The starting design was an antibody Fv modelled against hepatic lectin from Dacini. Its heavy-chain CDR-H2 lay against a helix of the target, while CDR-H3 and the light-chain loops spread over neighboring strands and loops rich in charged residues. Every structure here was computed, and every verdict on binding was a prediction drawn from the modelled interface, not a measurement.

Target sequence: MKQAVILIAFLAALAQHVRAVELNVSKPVEGEDVLAKKIESRINGRIAPVDGERFIVSLSRMNWFAAYGFCSQQNAKLLSLELGKDDIKKQQFTDFINLYHIQIRNYWLSGNRLEDDITFRWGLGGLPLSYTDWAKNEPDNFGGQQRCMRLYTDMTWDDDGCVSINYAACQKY

Starting design: VH: EVQLVESGGGLIQPGGSLRLSCVVSGFTVSDYGMSWIRQAPGKGLEWVSVIIFKDLTSYADSVKGRFTISRDSSQNTLYLQMNSLRAEDTAVYYCARLKKGRDAWGQGTLVTVSS VL: DIQMTQSPSPLSASVGDRVTITCQASQDIDNDLNWYQQKPGKAPKLLIHDSSNLHAGVPSRFSGSGSGTDFTFTISSLQPEDIATYYCQQDEEGPYTFGGGTKVEIK

Co-folded model of the target and the binder:
């Protein structure tokens, strides 16, 4: 009884709040209502991730470890660009960002050198990098603490401290 | 040697349109993110627009719906199409390359919007 | 949008002085902050990217530090050629906003 009354009052308050907040959503080819998904996530007091055909991105920043866990909870994994600048997922991810009108941001990649402080690998226990797409003068490992890899705003790779905060980019299996 | 050269500025009446060009050399315009930044006389720098990998674009709120950034790799040129110009769009417009910050800039082209 | 607030503006100092400029972001931008120098009538030049990394060819008297919301730019010993306006800019997310600028003048 009390829980149902609280839920009804919460939904009514959320409906009023949604009318005061405009969301810019567009979905020209799939017919999916991204606005409706954003409204639903505000009922929980959180902003739900953008969930597309091949990728999921968070709308909140987090450290690398949280991003790894976030993607696992979505039944996905942190983005890996195993073929460097020629990896087809780079184009596919860019198309996804454009389709959902997501702001251009820094995103975590699965690349890290946590195992030995030397060798970058895709994910935990993964294969070493074979191809690269590093930004100029990267990785520079300033202070010896940049052990995680991110996709910079120009879509090239950068090393960053694993406790820094970036958005999560997940690839679906 | 990296060079960026803007052109197409001038005097225009409110409501008019202009297209700015930025011819680049020393790199391919499509290999990097490219930005437009403007500076009103006596004022600070204002980011206007960016175009990155595979022509993903973003705009400042003050210019959305009026300005369009684009590029043509065959001419190695970045463009800014400016429509519905207002007095507050009066500024020097710079093009810049995005490479860990804006590491290369043109000299700017002046756009004056007045009656 | 992320607002960037610079201080002081303007700033007067003598040759040889240590000059400090601060930049505050309205939300956490980690270390995604750049510093630019602009001399009168000229285009801006990148000095520092990602809070503390000197761009190639920039003299070592320039430095930057900070993360989160509070950032500092320092000229260790002001030179006459350092008369300019200095801008911070966040690179965390679009729109990629600039600070209001700090004009550095010689006393």
């Amino acid at each position: 009884m009390k829980q149902a009354v609280i839920l009804i009052a919460f939904l009514a308050a959320l409906a009023q709040h949604v009318r005061a907040v405009e969301l810019n959503v567009s979905k020209p080819v799939e017919g999916e209502d991204v606005l409706a998904k954003k409204i639903e996530s505000r009922i929980n007091g959180r902003i739900a991730p953008v969930d597309g055909e091949r990728f999921i991105v968070s709308l909140s920043r987090m450290n690398w470890f949280a991003a790894y866990g976030f993607c696992s909870q979505q039944n996905a994994k942190l983005l890996s660009l195993e073929l460097g600048k020629d990896d087809i997922k780079k184009q596919q991810f860019t198309d996804f960002i454009n389709l959902y009108h997501i702001q251009i941001r820094n995103y975590w990649l699965s690349g890290n050198r946590l195992e030995d402080d030397i060798t970058f690998r895709w994910g935990l226990g993964g294969l070493p990098l074979s191809y690269t797409d590093w930004a100029k003068n990267e990785p520079d490992n300033f202070g010896g603490q940049q052990r995680c890899m991110r996709l910079y705003t120009d879509m090239t790779w950068d090393d960053d401290g694993c406790v820094s905060i970036n958005y999560a980019a997940c690839q679906k299996y | 040697e990296v060079q960026l050269v803007e052109s197409g500025g001038g005097l225009i009446q409110p409501g008019g349109s202009l297209r700015l060009s930025c011819v680049v050399s020393g790199f391919t315009v499509s290999d990097y993110g490219m930005s437009w930044i403007r500076q009103a006389p006596g004022k600070g720098l204002e980011w206007v627009s960016v175009i990155i990998f595979k022509d993903l674009t973003s705009y400042a709120d003050s210019v959305k719906g009026r300005f369009t950034i684009s590029r043509d790799s065959s001419q190695n040129t970045l463009y800014l199409q400016m429509n519905s110009l207002r007095a507050e769009d009066t500024a020097v417009y710079y093009c810049a390359r995005l490479k860990k910050g804006r590491d290369a800039w043109g000299q700017g082209t002046l756009v004056t919007v007045s009656s | 949008d992320i607002q960037m607030t610079q201080s002081p503006s303007p700033l007067s100092a003598s040759v040889g002085d240590r000059v400090t400029i601060t930049c505050q972001a309205s939300q956490d931008i980690d270390n995604d902050l750049n510093w630019y120098q602009q001399k009168p009538g000229k285009a801006p030049k990148l000095l520092i990217h990602d809070s503390s990394n000197l761009h190639a060819g920039v003299p070592s008297r320039f430095s930057g530090s900070g993360s989160g919301t509070d950032f500092t730019f320092t000229i260790s010993s002001l030179q006459p050629e350092d008369i300019a306006t200095y801008y911070c800019q966040q690179d965390e997310e679009g729109p990629y906003t600039f600070g209001g600028g700090t004009k550095v003048e010689i006393k």

Numbering ran sequentially along each chain, not by an antibody scheme. Heavy-chain Phe53 and Leu56 covered the helix around target Thr94, and heavy-chain Lys100 formed salt bridges with target Glu138 and Asp158. Light-chain Asp32, Glu92 and Glu93 paired with target Arg150, Arg61 and Arg105, respectively.

Design 1 combined heavy-chain Leu56Tyr and Leu98Lys with light-chain Asp30Val, and scored far below the start. Leu56 had nestled among target Thr94, Ile97, Asn98 and Ile104, Leu98 against target Asp154, and Asp30 against target Ser164 and Ile165. The variant had no reliable placement, so the loss could not be traced to any one mutation.

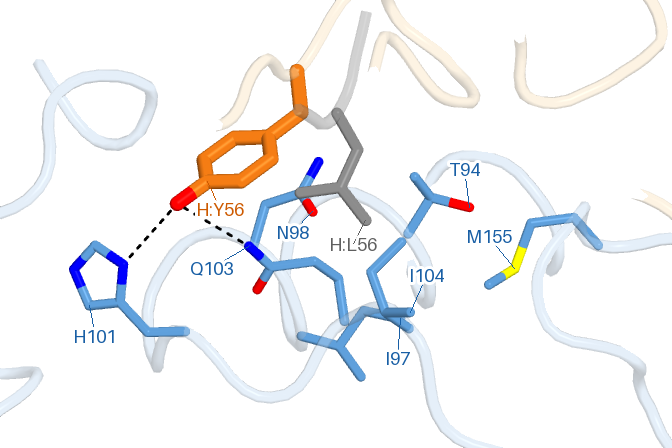
Heavy-chain Leu56Tyr near target Thr94, Ile97, Asn98 and Ile104, with the old side chain gray, the new one orange and target residues blue. The close-ups each come from a single predicted structure, whose polar contacts are dashed; the text follows the consensus of the predictions, so the two can differ.

Design 2, heavy-chain Phe53Leu with light-chain Glu93Gln, was strongly disfavored by the calculation. Phe53 had covered target Lys90, Gln91, Thr94 and Met155, and Glu93 had bonded to target Arg105 and Tyr167. No dependable pose emerged, but leucine offered less surface and glutamine could not form a salt bridge.

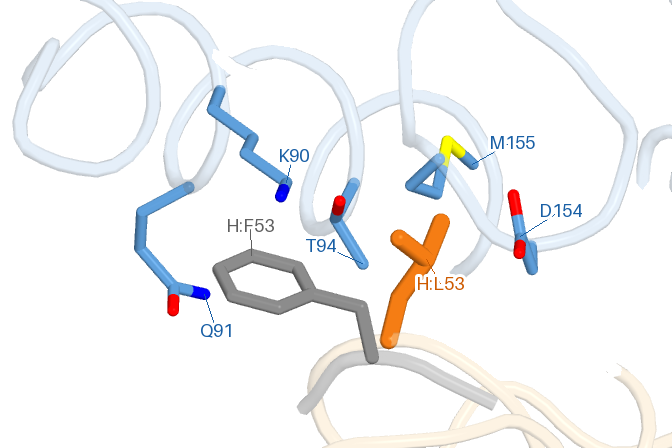
Heavy-chain Phe53Leu, laid onto the earlier pose, near target Lys90, Gln91, Thr94 and Met155.

Heavy-chain Lys100Asp joined light-chain Glu92Lys and Glu93Trp in design 3, which scored far below the start. The pose was again uncertain. All three original residues had made salt bridges, and the charge reversals would probably have set Asp100 against target Glu138 and Asp158, and Lys92 against target Arg61.

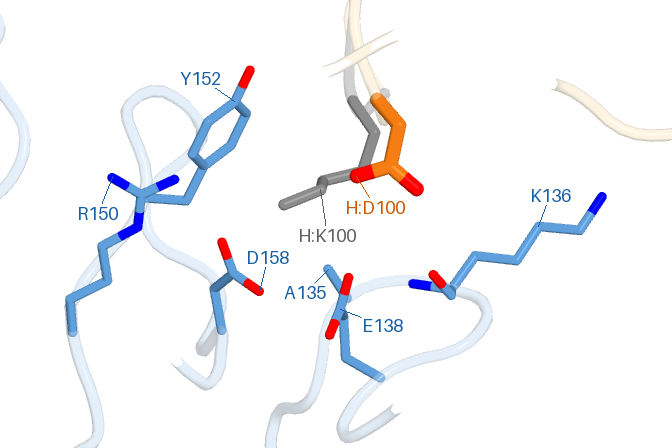
Heavy-chain Lys100Asp, laid onto the earlier pose, near target Glu138, Arg150 and Asp158.

Design 4 carried light-chain Asp30Asn and Asn31Arg, and scored above the start. Asp30 had sat close to target Asp160. Neutral Asn30 removed that likely repulsion and hydrogen-bonded to the backbone of target Ile165. Arg31 reached target Phe142, whereas Asn31 had hardly engaged anything. Although light-chain Asp50 lost its salt bridge to target Arg150, this design became the running best.

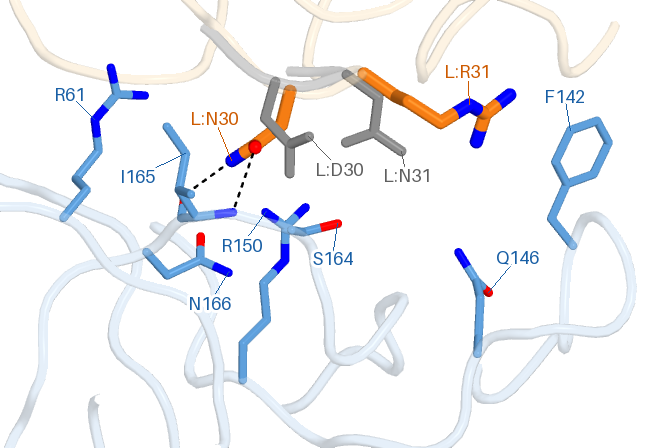
Light-chain Asp30Asn and Asn31Arg near target Phe142, Ser164 and Ile165.

Design 5 added heavy-chain Ile52Val and light-chain Gly94Ser, and the calculation favored it. The smaller Val52 gave up target Ile104 but stayed against target Asp154. Gly94 had only grazed the target, while Ser94 hydrogen-bonded to target Gln103 and the backbone of Ile104. Securing that loop plausibly outweighed the lost packing, and both mutations entered the running best.

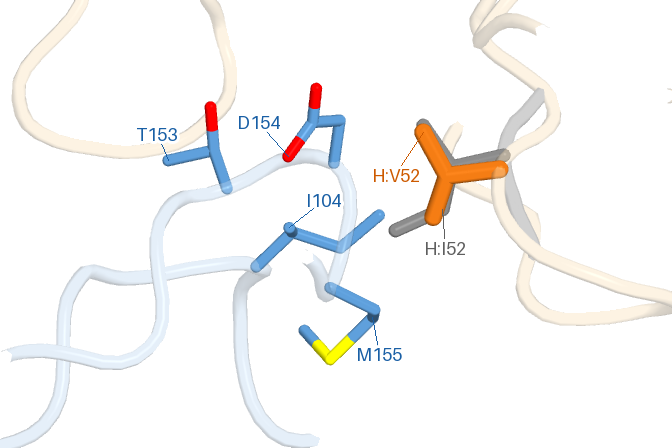
Heavy-chain Ile52Val near target Ile104 and Asp154.

With heavy-chain Lys99Arg and light-chain Asp28Leu, design 6 scored below the running best. Arg99 left target Lys136 for a salt bridge with target Asp154 and a hydrogen bond to target Thr156, and Leu28 kept the aspartate's contacts. Elsewhere, heavy-chain Asp55 and Leu56 lost contacts with the helix, which may have cost more than the new bonds returned.

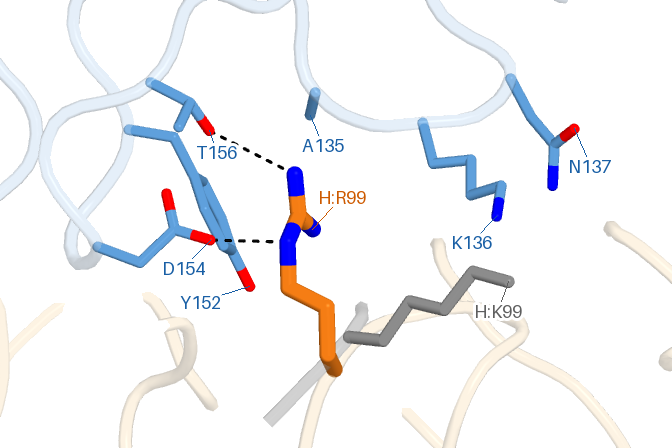
Heavy-chain Lys99Arg near target Lys136, Asp154 and Thr156.

Light-chain Asn30Asp and Ser52Gly made up design 7, which the calculation disfavored. Restoring the aspartate broke the hydrogen bond to target Ile165 and put a negative charge back beside target Asp160. Position 52 only brushed target Phe142 either way, so position 30 seemed the likelier cause.

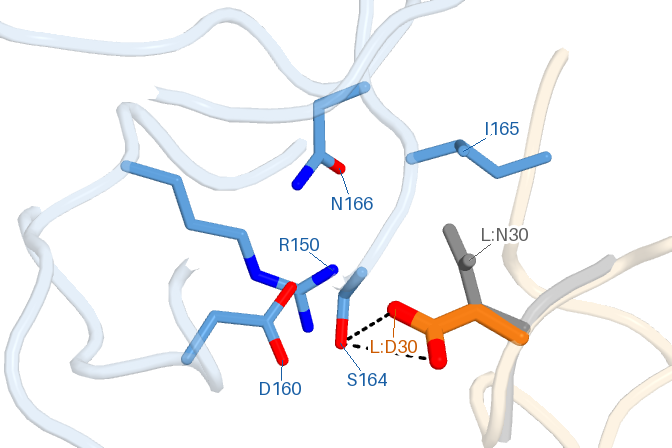
Light-chain Asn30Asp near target Asp160 and Ile165.

Design 8 paired heavy-chain Ser58Lys with light-chain Arg31Asn and scored below the running best. Lys58 kept the serine's contact with target Ile104 and added a hydrogen bond to the backbone of target Ile102. However, both residue 31 and light-chain Asn53 let go of target Phe142, suggesting that covering this ring mattered.

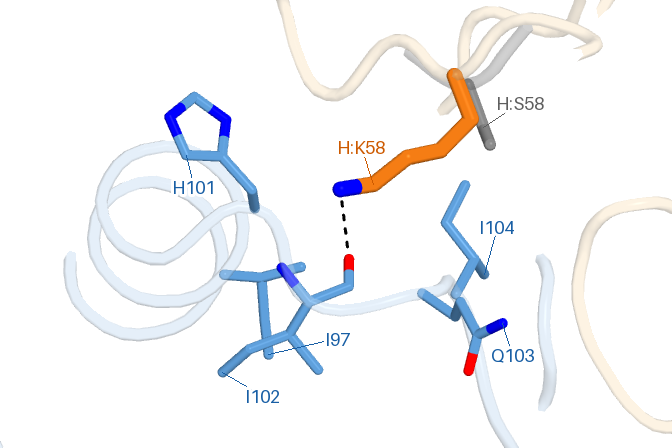
Heavy-chain Ser58Lys near target Ile102, Gln103 and Ile104.

Design 9, heavy-chain Val52Ser with light-chain Asp32Glu and Asp91Thr, scored far below the running best. Ser52 exchanged packing on target Asp154 for a hydrogen bond to the backbone of target Thr153. Glu32 kept the salt bridge to target Arg150 but missed target Asn106, and Thr91 lost the bond to target Tyr152. Side-chain length and shape may have counted here as well as charge.

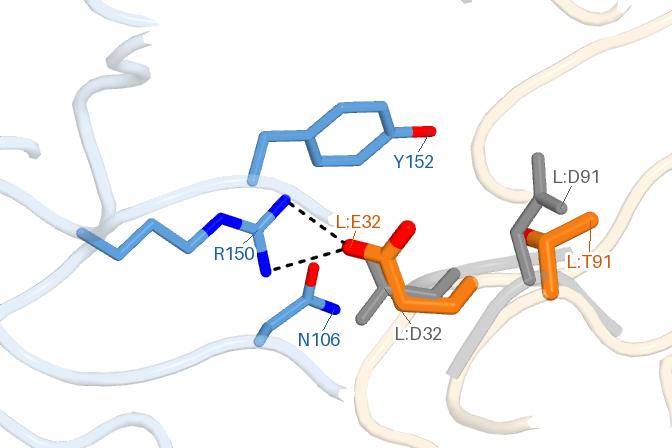
Light-chain Asp32Glu and Asp91Thr near target Asn106, Arg150 and Tyr152.

Heavy-chain Tyr32Leu and light-chain Tyr96Arg came together in design 10, and the calculation strongly disfavored them. Position 32 made little contact before or after. Tyr96 had rested on target Ile104 and Thr153 and bonded to the former's backbone, whereas Arg96 made only a hydrogen bond to target Tyr152. The missing ring probably left that patch poorly filled.

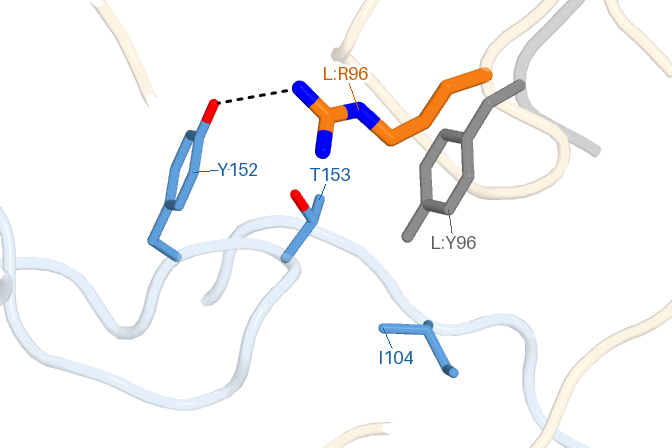
Light-chain Tyr96Arg near target Ile104, Tyr152 and Thr153.

Design 11 introduced heavy-chain Ser58Gly and light-chain Glu93Trp, and scored below the running best. Gly58 nearly lost touch with target Ile104. Trp93 lay across target Arg61, Arg105 and Tyr167, but gave up the glutamate's salt bridge and hydrogen bond, for which bulk was apparently a poor substitute.

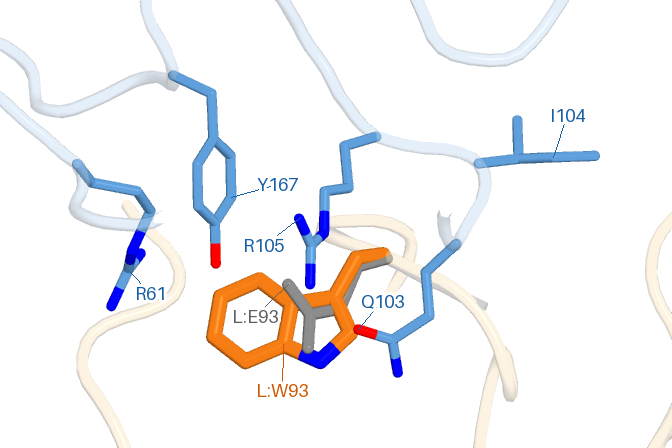
Light-chain Glu93Trp near target Arg61, Arg105 and Tyr167.

In design 12, heavy-chain Val52Tyr accompanied light-chain Glu93Trp, and the pair scored far below the running best. No trustworthy pose was found. Since Trp93 had allowed one in design 11, the tyrosine may have crowded the space beside target Asp154 that valine had occupied.

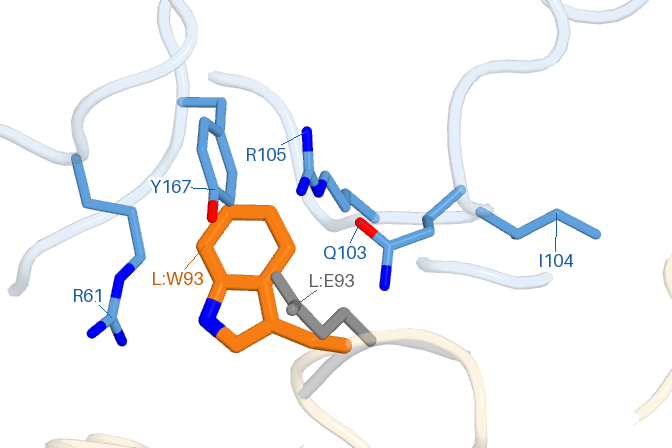
Light-chain Glu93Trp, laid onto the earlier pose, near target Arg61, Arg105 and Tyr167.

Design 13 tried heavy-chain Phe53Lys with light-chain Asn53Thr and was disfavored. Lys53 found a salt bridge with target Asp133, but it brought positive charge near target Lys90 and abandoned the ring's contacts with target Gln91, Thr94 and Met155. Thr53 also drew away from target Phe142, so lost packing on either chain could have been responsible.

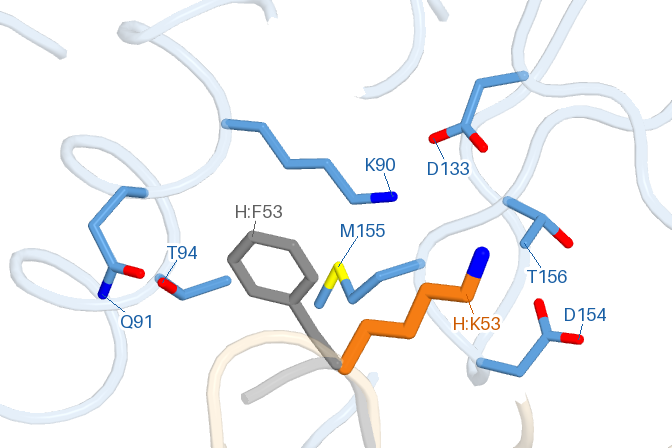
Heavy-chain Phe53Lys near target Lys90, Thr94, Asp133 and Met155.

Design 14 brought together heavy-chain Leu98Arg and light-chain Glu92Asp and Tyr96Phe, and scored above the running best. Where Leu98 had simply leaned on target Asp154, Arg98 hydrogen-bonded to the side chain and backbone of target Thr153. Asp92 kept the salt bridge to target Arg61 and added bonds to target Asn106. Phe96 lost the tyrosine's hydrogen bond but still covered target Ile104 and Thr153. The richer polar network, including a new bond from light-chain Asn30 to target Asn166, probably explained the gain. All three mutations were carried forward.

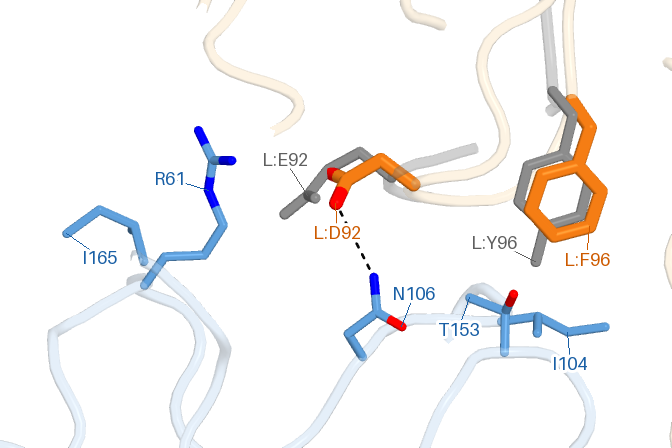
Light-chain Glu92Asp and Tyr96Phe near target Arg61, Ile104, Asn106 and Thr153.

The calculation disfavored design 15, which bore light-chain Asp32His and Ser52Ala. His32 touched target Tyr152 and hydrogen-bonded to target Arg150, but lost the salt bridge and the bond to target Asn106. Heavy-chain Arg98 also loosened its hold on target Thr153. Position 52 had scarcely been involved, pointing to the missing aspartate.

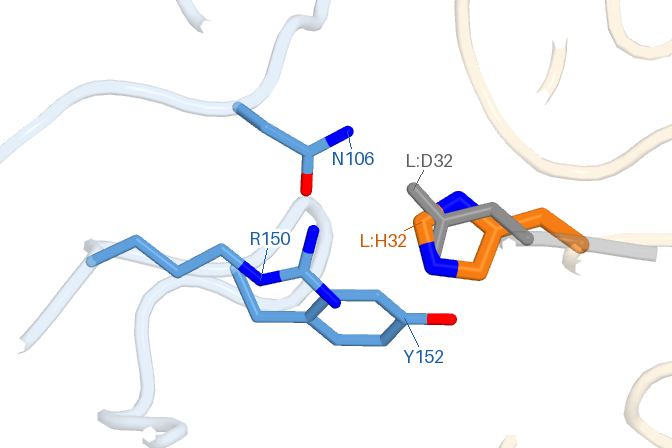
Light-chain Asp32His near target Asn106, Arg150 and Tyr152.

Design 16, heavy-chain Asp55Gln and Leu56Phe with light-chain Arg31Leu, scored about level with the running best and did not replace it. Gln55 removed a like charge near target Asp95, and Phe56 extended the leucine's packing to target Asn98. Leu31 largely lost target Phe142, so gains and losses may have cancelled.

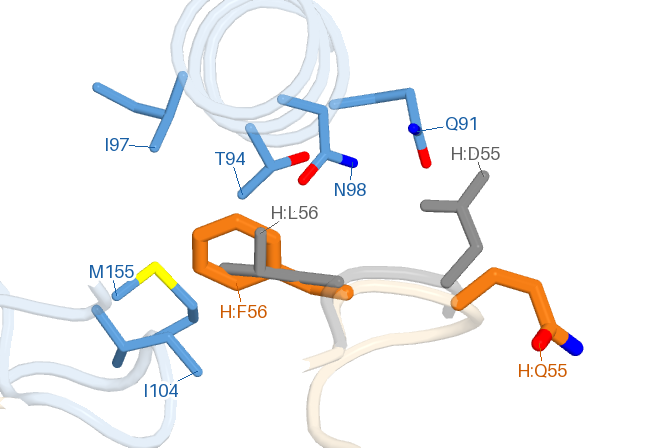
Heavy-chain Leu56Phe and Asp55Gln near target Thr94, Ile97, Asn98 and Met155.

The best overall was design 14, which scored far above the start and had a confidently predicted interface. It carried heavy-chain Ile52Val and Leu98Arg, and light-chain Asp30Asn, Asn31Arg, Glu92Asp, Gly94Ser and Tyr96Phe.

Final design: VH: EVQLVESGGGLIQPGGSLRLSCVVSGFTVSDYGMSWIRQAPGKGLEWVSVIVFKDLTSYADSVKGRFTISRDSSQNTLYLQMNSLRAEDTAVYYCARRKKGRDAWGQGTLVTVSS VL: DIQMTQSPSPLSASVGDRVTITCQASQDINRDLNWYQQKPGKAPKLLIHDSSNLHAGVPSRFSGSGSGTDFTFTISSLQPEDIATYYCQQDDESPFTFGGGTKVEIK

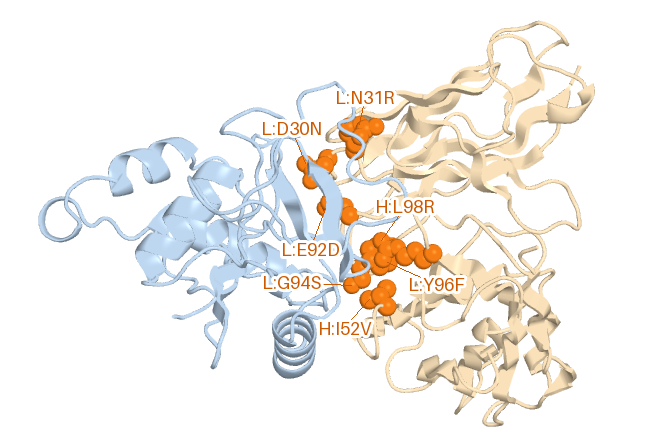
The final complex, with the target pale blue, the binder pale orange and side chains that differ from the start as orange spheres.

Because no mutation was tested alone, the preferences at individual positions remained inferences. On the heavy chain, the predictions favored hydrophobic cover for the target's helix and Met155, from Phe53 and Leu56, with a compact valine at 52. They also favored Arg98 bonding to target Thr153 and Lys100 facing target Glu138 and Asp158.

On the light chain, they favored Asp32, Asp92 and Glu93 opposite target Arg150, Arg61 and Arg105. Neutral hydrogen-bonding residues suited positions 30 and 94, beside the backbones of target Ile165 and Ile104. An aromatic ring at 96 covered target Ile104 and Thr153, and Arg31 had the reach for target Phe142. The changes to avoid, by these predictions, were removing or reversing the paired charges, placing an acid beside target Asp160, putting a bulky ring at heavy-chain 52, and trading the rings at heavy-chain 53 or light-chain 96 for positively charged side chains.